A phenylalanine on a helix sits in the middle of this binding site, with acidic side chains to one side and a second helical stretch nearby. It belongs to a bacterial ABM domain-containing protein, the target for a series of nanobody variants.

Target sequence: MPQGKEAKMIVRIGEFQAAEGKSEDLYDFLQSLSSYITQSKGCISYDVFRKYDSPESFAVIERWLSVEAHKASVDNFPKDQMKAAMPLFGRAPKGSYYQS

Starting nanobody: QVQLQESGGGLVQPGSSLRLSCAASGFNFLRQLMHWVRQAPGKGPEWVSIIFRSGSVKNYATSVKGRFSISRDNPSKTLYLQMNSLRPEDSAVYYCARGIIVPGKGGVKIPPDYRGQGTQVTVSS

The two are predicted to dock like this:
Amino acid sequence: MPQGKEAKMIVRIGEFQAAEGKSEDLYDFLQSLSSYITQSKGCISYDVFRKYDSPESFAVIERWLSVEAHKASVDNFPKDQMKAAMPLFGRAPKGSYYQS
Amino acid sequence: QVQLQESGGGLVQPGSSLRLSCAASGFNFLRQLMHWVRQAPGKGPEWVSIIFRSGSVKNYATSVKGRFSISRDNPSKTLYLQMNSLRPEDSAVYYCARGIIVPGKGGVKIPPDYRGQGTQVTVSS
């Protein structure tokens, strides 16, 4: 065992806002991603939350073995489905990585 | 139990139109994004079109854009594909499918409980 080294878990917190009239479309799309994301290499968990008192806004909390694993899942996502989903978003999604 | 039943296929001449239907039951159709996928002889499945729950967000493969129109009727739990200006290369078995389509070997892979049995479209000169 390497001394002073420990396995690090990466948390990705993404923030999403739906386009006008698309709140439920976006929520359902984010929920539908669970099967793809949780089967991606290095994924530990994937959870979608509605923002309190803001029905057009959502957060996604993901846990990954590494930042690279999360980036690979994004890069490998079916491009046609991602392109088709773009009109659901009212603004570009924001996200940051955190470590435990 | 989940059921998807496609209909409306047939044998037609180039330039003709067909309207495919997909009757859905056994799952929450109102909350599912839906697709049309087609498979020609000797080829893997090819994605054709997608539509989100409200029906206002949709997209198409470049090979069919401008000729095909996807729509849905949520009260009747029915998905549609209007196919205009049909070409011989559109000949295939057409499937409706629900949910995220996961990439696989030989093209797009769709688990059997996520698609119907298909309807044959044959466009012959």
């Amino acid at each position: 065992m390497p001394q002073g080294k420990e396995a690090k878990m990466i948390v990705r917190i993404g923030e999403f806002q739906a386009a006008e009239g698309k709140s439920e479309d976006l929520y359902d799309f984010l929920q539908s991603l669970s099967s793809y994301i949780t089967q991606s290499k290095g994924c530990i968990s994937y959870d979608v939350f509605r923002k309190y008192d803001s029905p057009e806004s959502f957060a996604v909390i993901e846990r990954w073995l590494s930042v690279e694993a999360h980036k690979a899942s994004v890069d490998n996502f079916p491009k046609d489905q991602m392109k088709a989903a773009m009109p659901l978003f009212g603004r570009a999604p924001k996200g940051s990585y955190y470590q435990s | 139990q989940v059921q998807l039943q496609e209909s409306g296929g047939g044998l037609v001449q180039p330039g003709s139109s067909l309207r495919l239907s997909c009757a859905a039951s056994g799952f929450n159709f109102l909350r599912q994004l839906m697709h049309w996928v087609r498979q020609a002889p000797g080829k893997g499945p090819e994605w054709v079109s997608i539509i989100f729950r409200s029906g206002s967000v949709k997209n198409y493969a470049t090979s069919v854009k401008g000729r095909f129109s996807i729509s849905r009727d949520n009260p009747s739990k029915t998905l549609y594909l209007q196919m205009n200006s049909l070409r011989p290369e559109d000949s295939a078995v057409y499937y409706c499918a629900r949910g995220i389509i996961v990439p696989g070997k030989g093209g797009v892979k769709i688990p059997p409980d996520y698609r119907g049995q298909g309807t044959q479209v044959t466009v012959s000169s």

Numbering runs sequentially along each chain, not by an antibody scheme. All structures and binding outcomes here are computational estimates, and none has been measured.

That phenylalanine is the target's Phe29. At the start, all three nanobody loops reach it, through Leu33 in CDR1, Phe52 in CDR2 and Ile100 in CDR3. Each variant is made from, and compared with, the best design so far, called the template. Edited residues always belong to the nanobody, and their contact partners to the target.

## Positions 53 and 101

Q: What happens when Arg53 goes to Leu and Ile101 to Asp?

A: Predicted affinity is far lower. In the template, Arg53 in CDR2 lies against the target's acidic Glu24, Asp25 and Asp28, forming a salt bridge with Asp28, while the backbone of Ile101 in CDR3 hydrogen-bonds to Gln81. Leucine offers the acids no polar partner, which may contribute, but the variant yields no reliable complex to inspect.

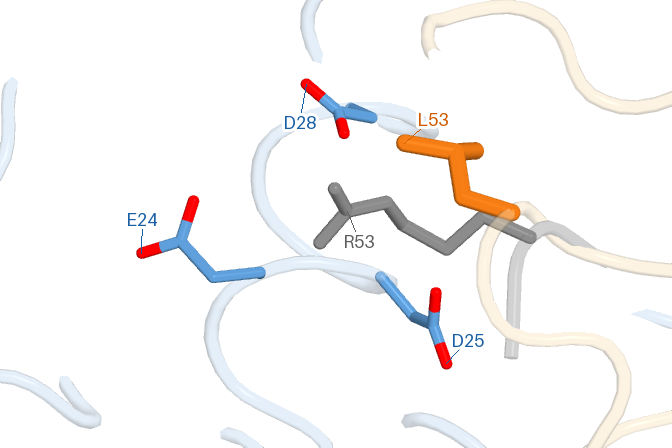
Arg53 to Leu beside Glu24, Asp25 and Asp28, with the old side chain gray, the new one orange and target residues blue. In every panel, a dashed line is a polar contact in that particular model; some don't hold up in repeat predictions, and the text doesn't count them.

## Positions 59 and 99

Q: How about Asn59 to Ile in CDR2, with Gly99 to Leu in CDR3?

A: This variant ranks far lower. Asn59 rests on the target's Ala84, and Gly99 just grazes Gln81. A leucine may not fit where there was only glycine, though the variant cannot be placed confidently enough to tell.

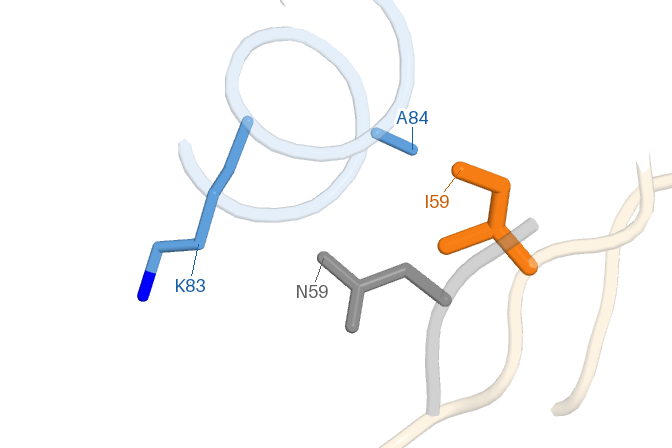
Asn59 to Ile near target Lys83 and Ala84.

## Positions 52 and 56

Q: What follows from Phe52 to Ser and Ser56 to Glu, both in CDR2?

A: The pair is predicted to be severely damaging, and no trustworthy binding geometry emerges. Phe52 fills a hydrophobic patch of target Phe29, Ala84, Ala85 and Leu88, while Ser56 hydrogen-bonds to Lys22. Serine is probably too small and polar to replace the ring.

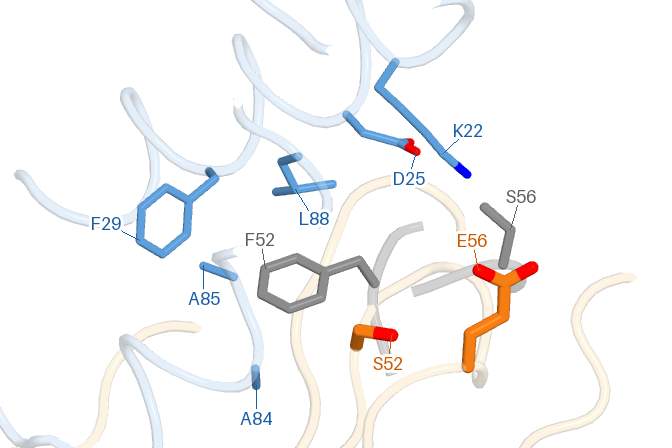
Phe52 to Ser and Ser56 to Glu, with target Lys22, Phe29 and Leu88.

## Positions 33 and 102

Q: Where do Leu33 to Gln and Val102 to Leu take the design?

A: It ranks higher and becomes the template. Position 33 trades packing on the target's Phe29 for a hydrogen bond to Ser32. In CDR3, Leu102 reaches Tyr36, where the shorter valine has no lasting contact, and the nanobody's Ile101 also settles against Gln81. Either edit could account for the gain.

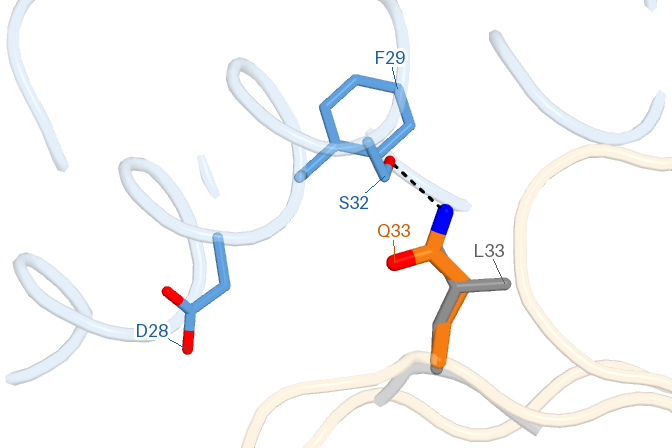
Leu33 to Gln beside target Asp28, Phe29 and Ser32.

## Positions 52 and 53

Q: What should we expect from Phe52 to Tyr with Arg53 to Gln?

A: Predicted affinity is lower. Tyr52 keeps the hydrophobic contacts and adds hydrogen bonds to the target backbone at Gln81 and Ala85. Gln53 bonds to the backbone of Asp28 but lets go of Glu24, Asp25 and the salt bridge. The nanobody's Trp47 and Ile101 also lose their packing on Asp80 and Gln81. The new hydrogen bonds apparently do not repay these losses.

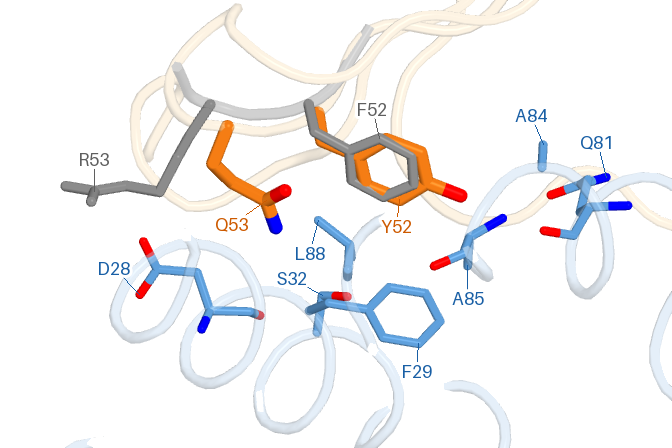
Phe52 to Tyr and Arg53 to Gln, with target Asp28, Phe29, Gln81 and Ala85.

## Positions 100 and 101

Q: How does CDR3 respond to Ile100 to Met and Ile101 to Leu?

A: The pair is predicted to be tolerated, ranking about level, so the template stays. Ile100 touches target Ser32, Leu33 and Phe77. The longer methionine leaves Ser32 and adds Tyr36, Pro78 and Gln81, while Leu101 preserves the contacts with Gln81. A wider reach brings no evident advantage here.

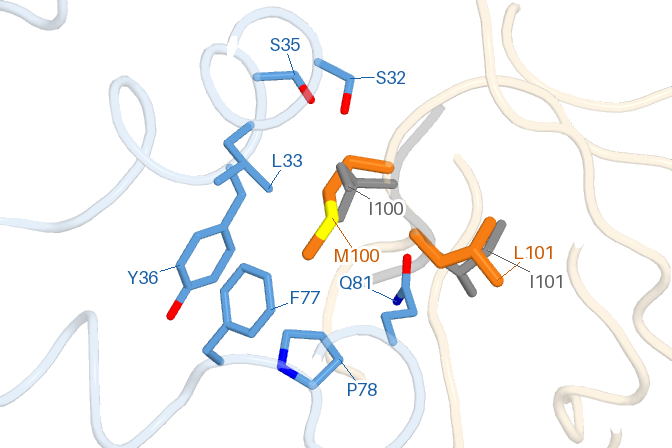
Ile100 to Met and Ile101 to Leu, with target Leu33, Tyr36, Phe77 and Gln81.

## Positions 33 and 100

Q: What if Gln33 goes back to Leu, and Ile100 to Pro?

A: The variant ranks lower. The nanobody's Leu33 returns to Phe29 and gives up the hydrogen bond to Ser32. Pro100 touches only Ser32, losing the target's Leu33 and Phe77. Both losses plausibly matter, even though the nanobody's Arg53 gains bonds to Glu24 and Asp25.

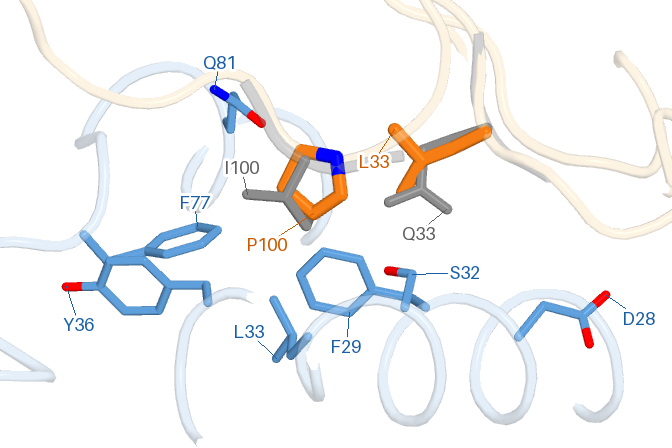
Ile100 to Pro and Gln33 to Leu, with target Phe29, Ser32, Leu33 and Phe77.

## Positions 52 and 101

Q: How does Phe52 to Tyr fare alongside Ile101 to Leu?

A: This combination is predicted to be damaging. Tyr52 covers the same patch as phenylalanine, this time without hydrogen bonds, and Leu101 keeps its backbone bond to Gln81 but loses the packing. Both variants carrying Tyr52 rank lower, suggesting that a hydroxyl suits this nonpolar patch poorly.

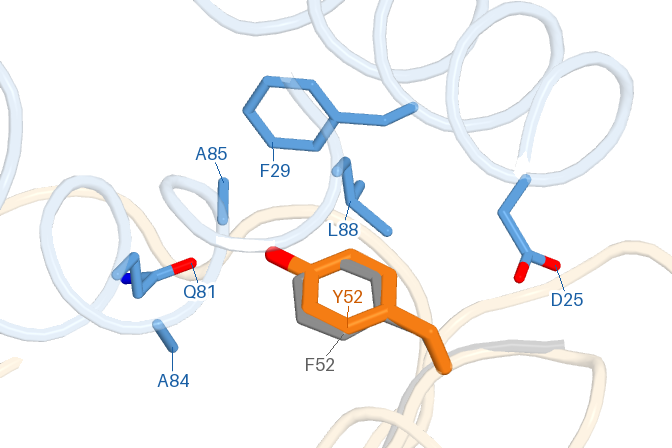
Phe52 to Tyr among target Phe29, Ala84, Ala85 and Leu88.

## Positions 53 and 57

Q: What comes of Arg53 to Pro with Val57 to Trp in CDR2?

A: Predicted affinity is lower. Proline only brushes Asp25 and Asp28 and cannot donate a hydrogen bond. Tryptophan, for all its size, meets the same Lys22, Pro87 and Leu88 as valine. The retreat from the acidic patch seems the likelier cause.

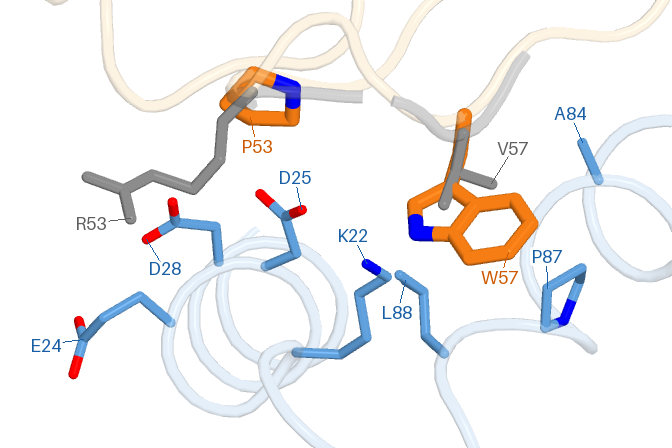
Val57 to Trp and Arg53 to Pro, with target Lys22, Asp25, Asp28 and Pro87.

## Positions 50 and 100

Q: And Ile50 to Trp, together with Ile100 to Val?

A: The result ranks far lower, with no dependable model of the complex. Ile50 in CDR2 scarcely reaches Ala84, whereas Ile100 sits against target Ser32, Leu33 and Phe77. Tryptophan may crowd the interface, or valine may fall short of its partners.

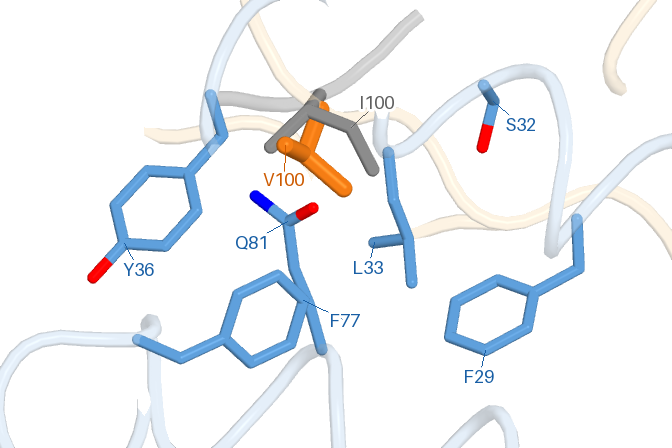
Ile100 to Val near target Ser32, Leu33 and Phe77.

## Positions 53 and 57 again

Q: What is the effect of Arg53 to Glu and Val57 to Ile?

A: Together they are predicted to be damaging. Ile57 keeps valine's partners. Glu53 still leans on Asp28, but now holds a negative charge close to both Asp25 and Asp28, so repulsion is a reasonable explanation.

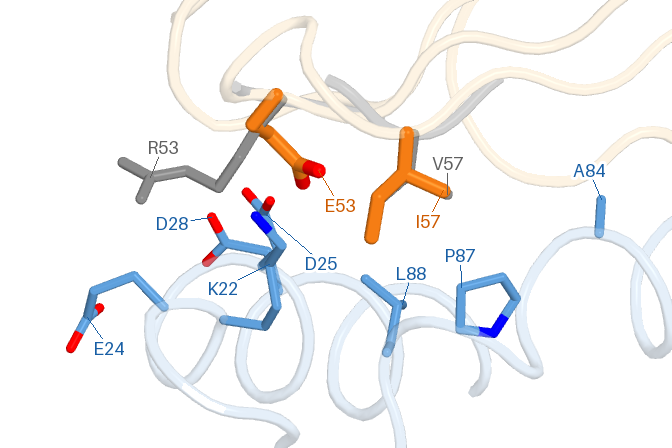
Val57 to Ile and Arg53 to Glu, with target Asp25, Asp28, Pro87 and Leu88.

## Positions 31 and 33

Q: In CDR1, what do Arg31 to His and Gln33 to Thr bring?

A: They bring lower predicted affinity. Arg31 lies on Asp28, near the like charge of the target's Arg50. Histidine avoids that pairing and hydrogen-bonds to Asp28. However, the short Thr33 hardly reaches Phe29 or Ser32, and losing the bond to Ser32 may outweigh the gains.

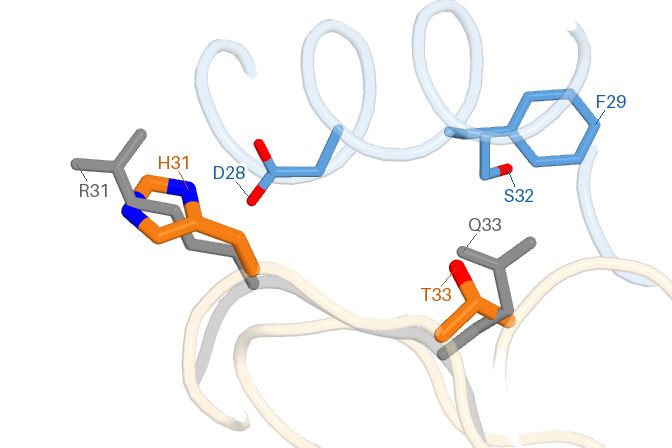
Arg31 to His and Gln33 to Thr, with target Asp28, Phe29 and Ser32.

## Positions 52 and 56 again

Q: Where would you rank Phe52 to Leu with Ser56 to Arg?

A: It ranks far lower, and its placement on the target is uncertain. Leucine may fill the Phe29 patch less well than an aromatic ring. Arginine would also put a positive charge near Lys22, the target residue to which Ser56 hydrogen-bonds.

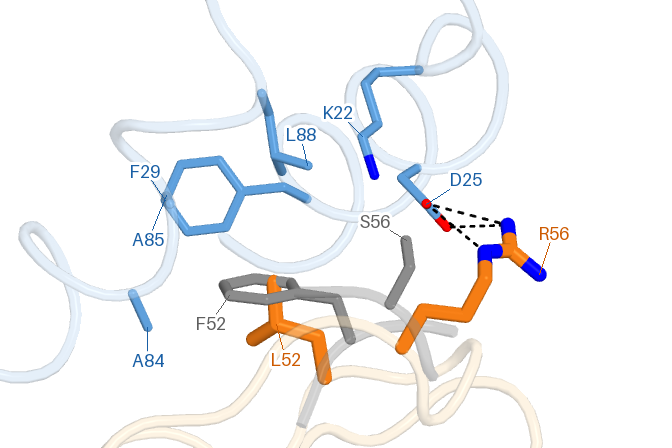
Phe52 to Leu and Ser56 to Arg, with target Lys22, Phe29 and Leu88.

## Positions 53 and 54

Q: What about the neighbouring edits Arg53 to Tyr and Ser54 to Asn?

A: Predicted affinity is much lower. In the template, Arg53 pairs with Asp28 and Ser54 hydrogen-bonds to Asp25. Disturbing both may loosen CDR2 from the acidic patch, but without a credible bound structure this remains a guess.

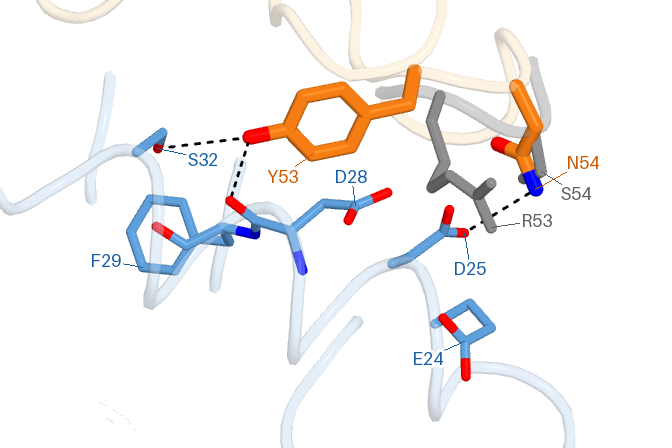
Arg53 to Tyr and Ser54 to Asn, with target Glu24, Asp25 and Asp28.

## Positions 54 and 56

Q: How do Ser54 to Arg and Ser56 to Leu turn out?

A: The variant ranks lower. Arg54 forms a salt bridge with Asp25 and bonds to the backbone of Gly21, but also approaches the positive Lys22. Leu56 loses serine's hydrogen bond to that lysine and finds no stable partner. Repulsion and the missing bond probably cost more than the salt bridge provides.

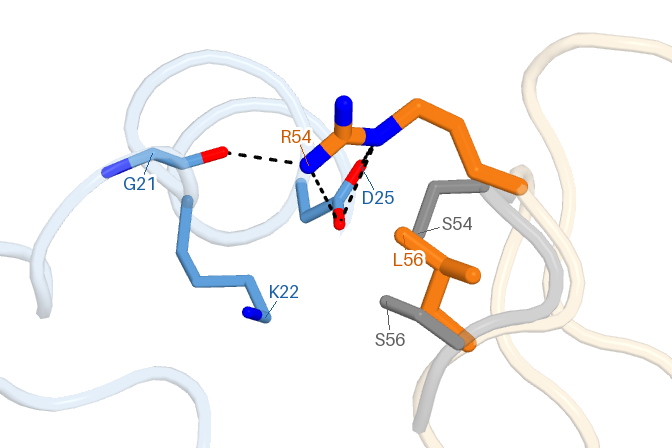
Ser54 to Arg and Ser56 to Leu, with target Gly21, Lys22 and Asp25.

## Positions 101 and 109

Q: What results from Ile101 to Leu and Lys109 to Arg, both in CDR3?

A: The pair is predicted to be advantageous, and both edits enter the template. Leu101 has the same backbone bond and packing with Gln81 as isoleucine, and neither residue at 109 keeps contact with the target. The contacts do not explain this gain.

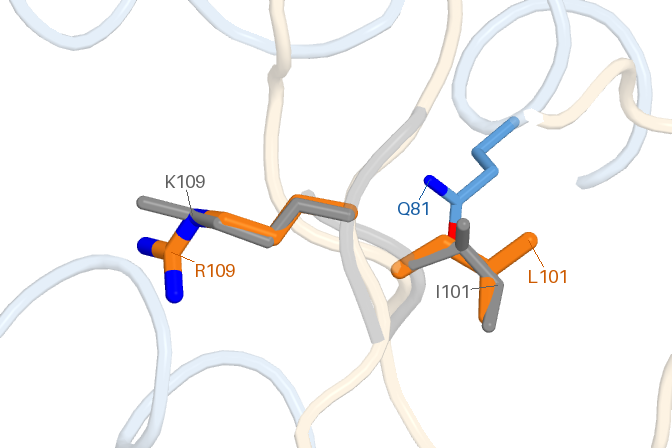
Ile101 to Leu and Lys109 to Arg, with target Gln81.

## Positions 31 and 53

Q: Suppose Arg31 goes to Tyr and Arg53 to Tyr: what then?

A: This is predicted to be strongly damaging. Both arginines form salt bridges with Asp28 in the current template. Tyr31 merely skims that residue, while Tyr53 rests on it and bonds to Asp25 through its own backbone. Leaving Asp28 without a polar partner at either position is a likely cost.

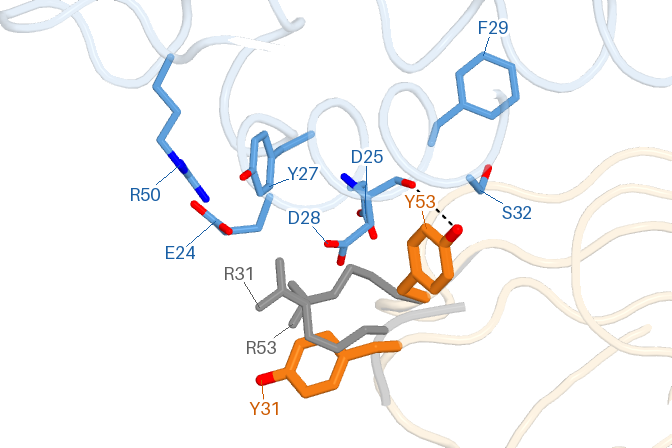
Arg53 to Tyr and Arg31 to Tyr, with target Glu24, Asp25, Asp28 and Arg50.

## Positions 53 and 102

Q: What do you make of Arg53 to Ser with Leu102 to Trp?

A: Predicted affinity is far higher, and this variant becomes the template. Ser53 gives up the salt bridge but hydrogen-bonds to both Asp25 and Asp28, and the nanobody's Ser56 gains a bond to Asp25. Trp102 spreads over Ser35, Tyr36 and Gln39, where leucine meets only Tyr36. A small hydroxyl may satisfy the acids while the broad ring covers more helix, although the two contributions cannot be separated.

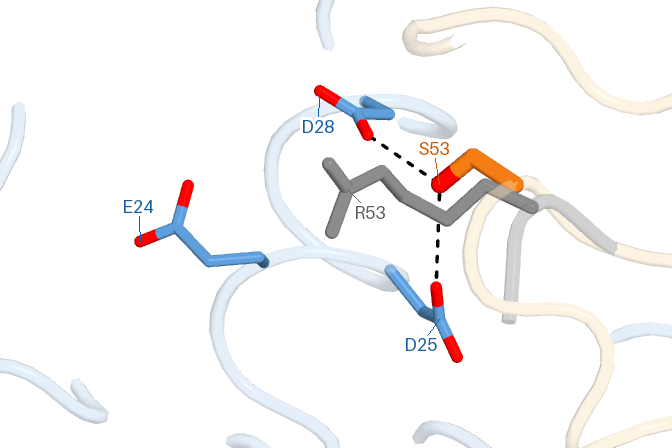
Arg53 to Ser beside target Glu24, Asp25 and Asp28.

## What the predictions favor

The highest-ranking design is: QVQLQESGGGLVQPGSSLRLSCAASGFNFLRQQMHWVRQAPGKGPEWVSIIFSSGSVKNYATSVKGRFSISRDNPSKTLYLQMNSLRPEDSAVYYCARGILWPGKGGVRIPPDYRGQGTQVTVSS

It carries Leu33 to Gln, Arg53 to Ser, Ile101 to Leu, Val102 to Trp and Lys109 to Arg. It ranks far higher than the start, and its interface is modelled with confidence.

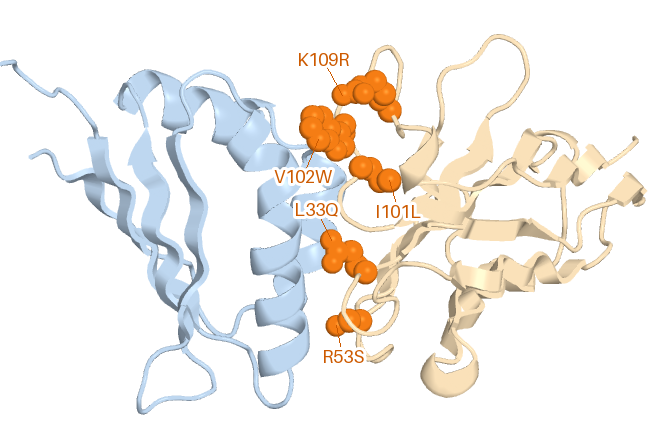
The final complex, with the target pale blue, the nanobody pale orange and side chains that differ from the start as orange spheres.

The predictions favor a hydrophobic centre, with the nanobody's Phe52 on the Phe29 patch and isoleucine or methionine at 100 against target Leu33 and Phe77. On the flanks, the best design sets Val57 against Pro87 and Leu88, and a broad aromatic at 102 over Tyr36.

Around this centre they favor hydrogen-bonding groups: the nanobody's Gln33 for Ser32, the backbone at 101 for Gln81, and serines at 53, 54 and 56 for Asp25, Asp28 and Lys22. The nanobody's Arg31 supplies a positive charge for Glu24 and Asp28, while position 53 can do without one.

Because the edits come in pairs, lessons about single positions are inferences. With that caution, the predictions argue against replacing Phe52, shrinking position 100, or adding bulk at 50, 56 or 99. They also disfavor nonpolar, aromatic or acidic side chains at 53, and positive charge beside the target's Lys22.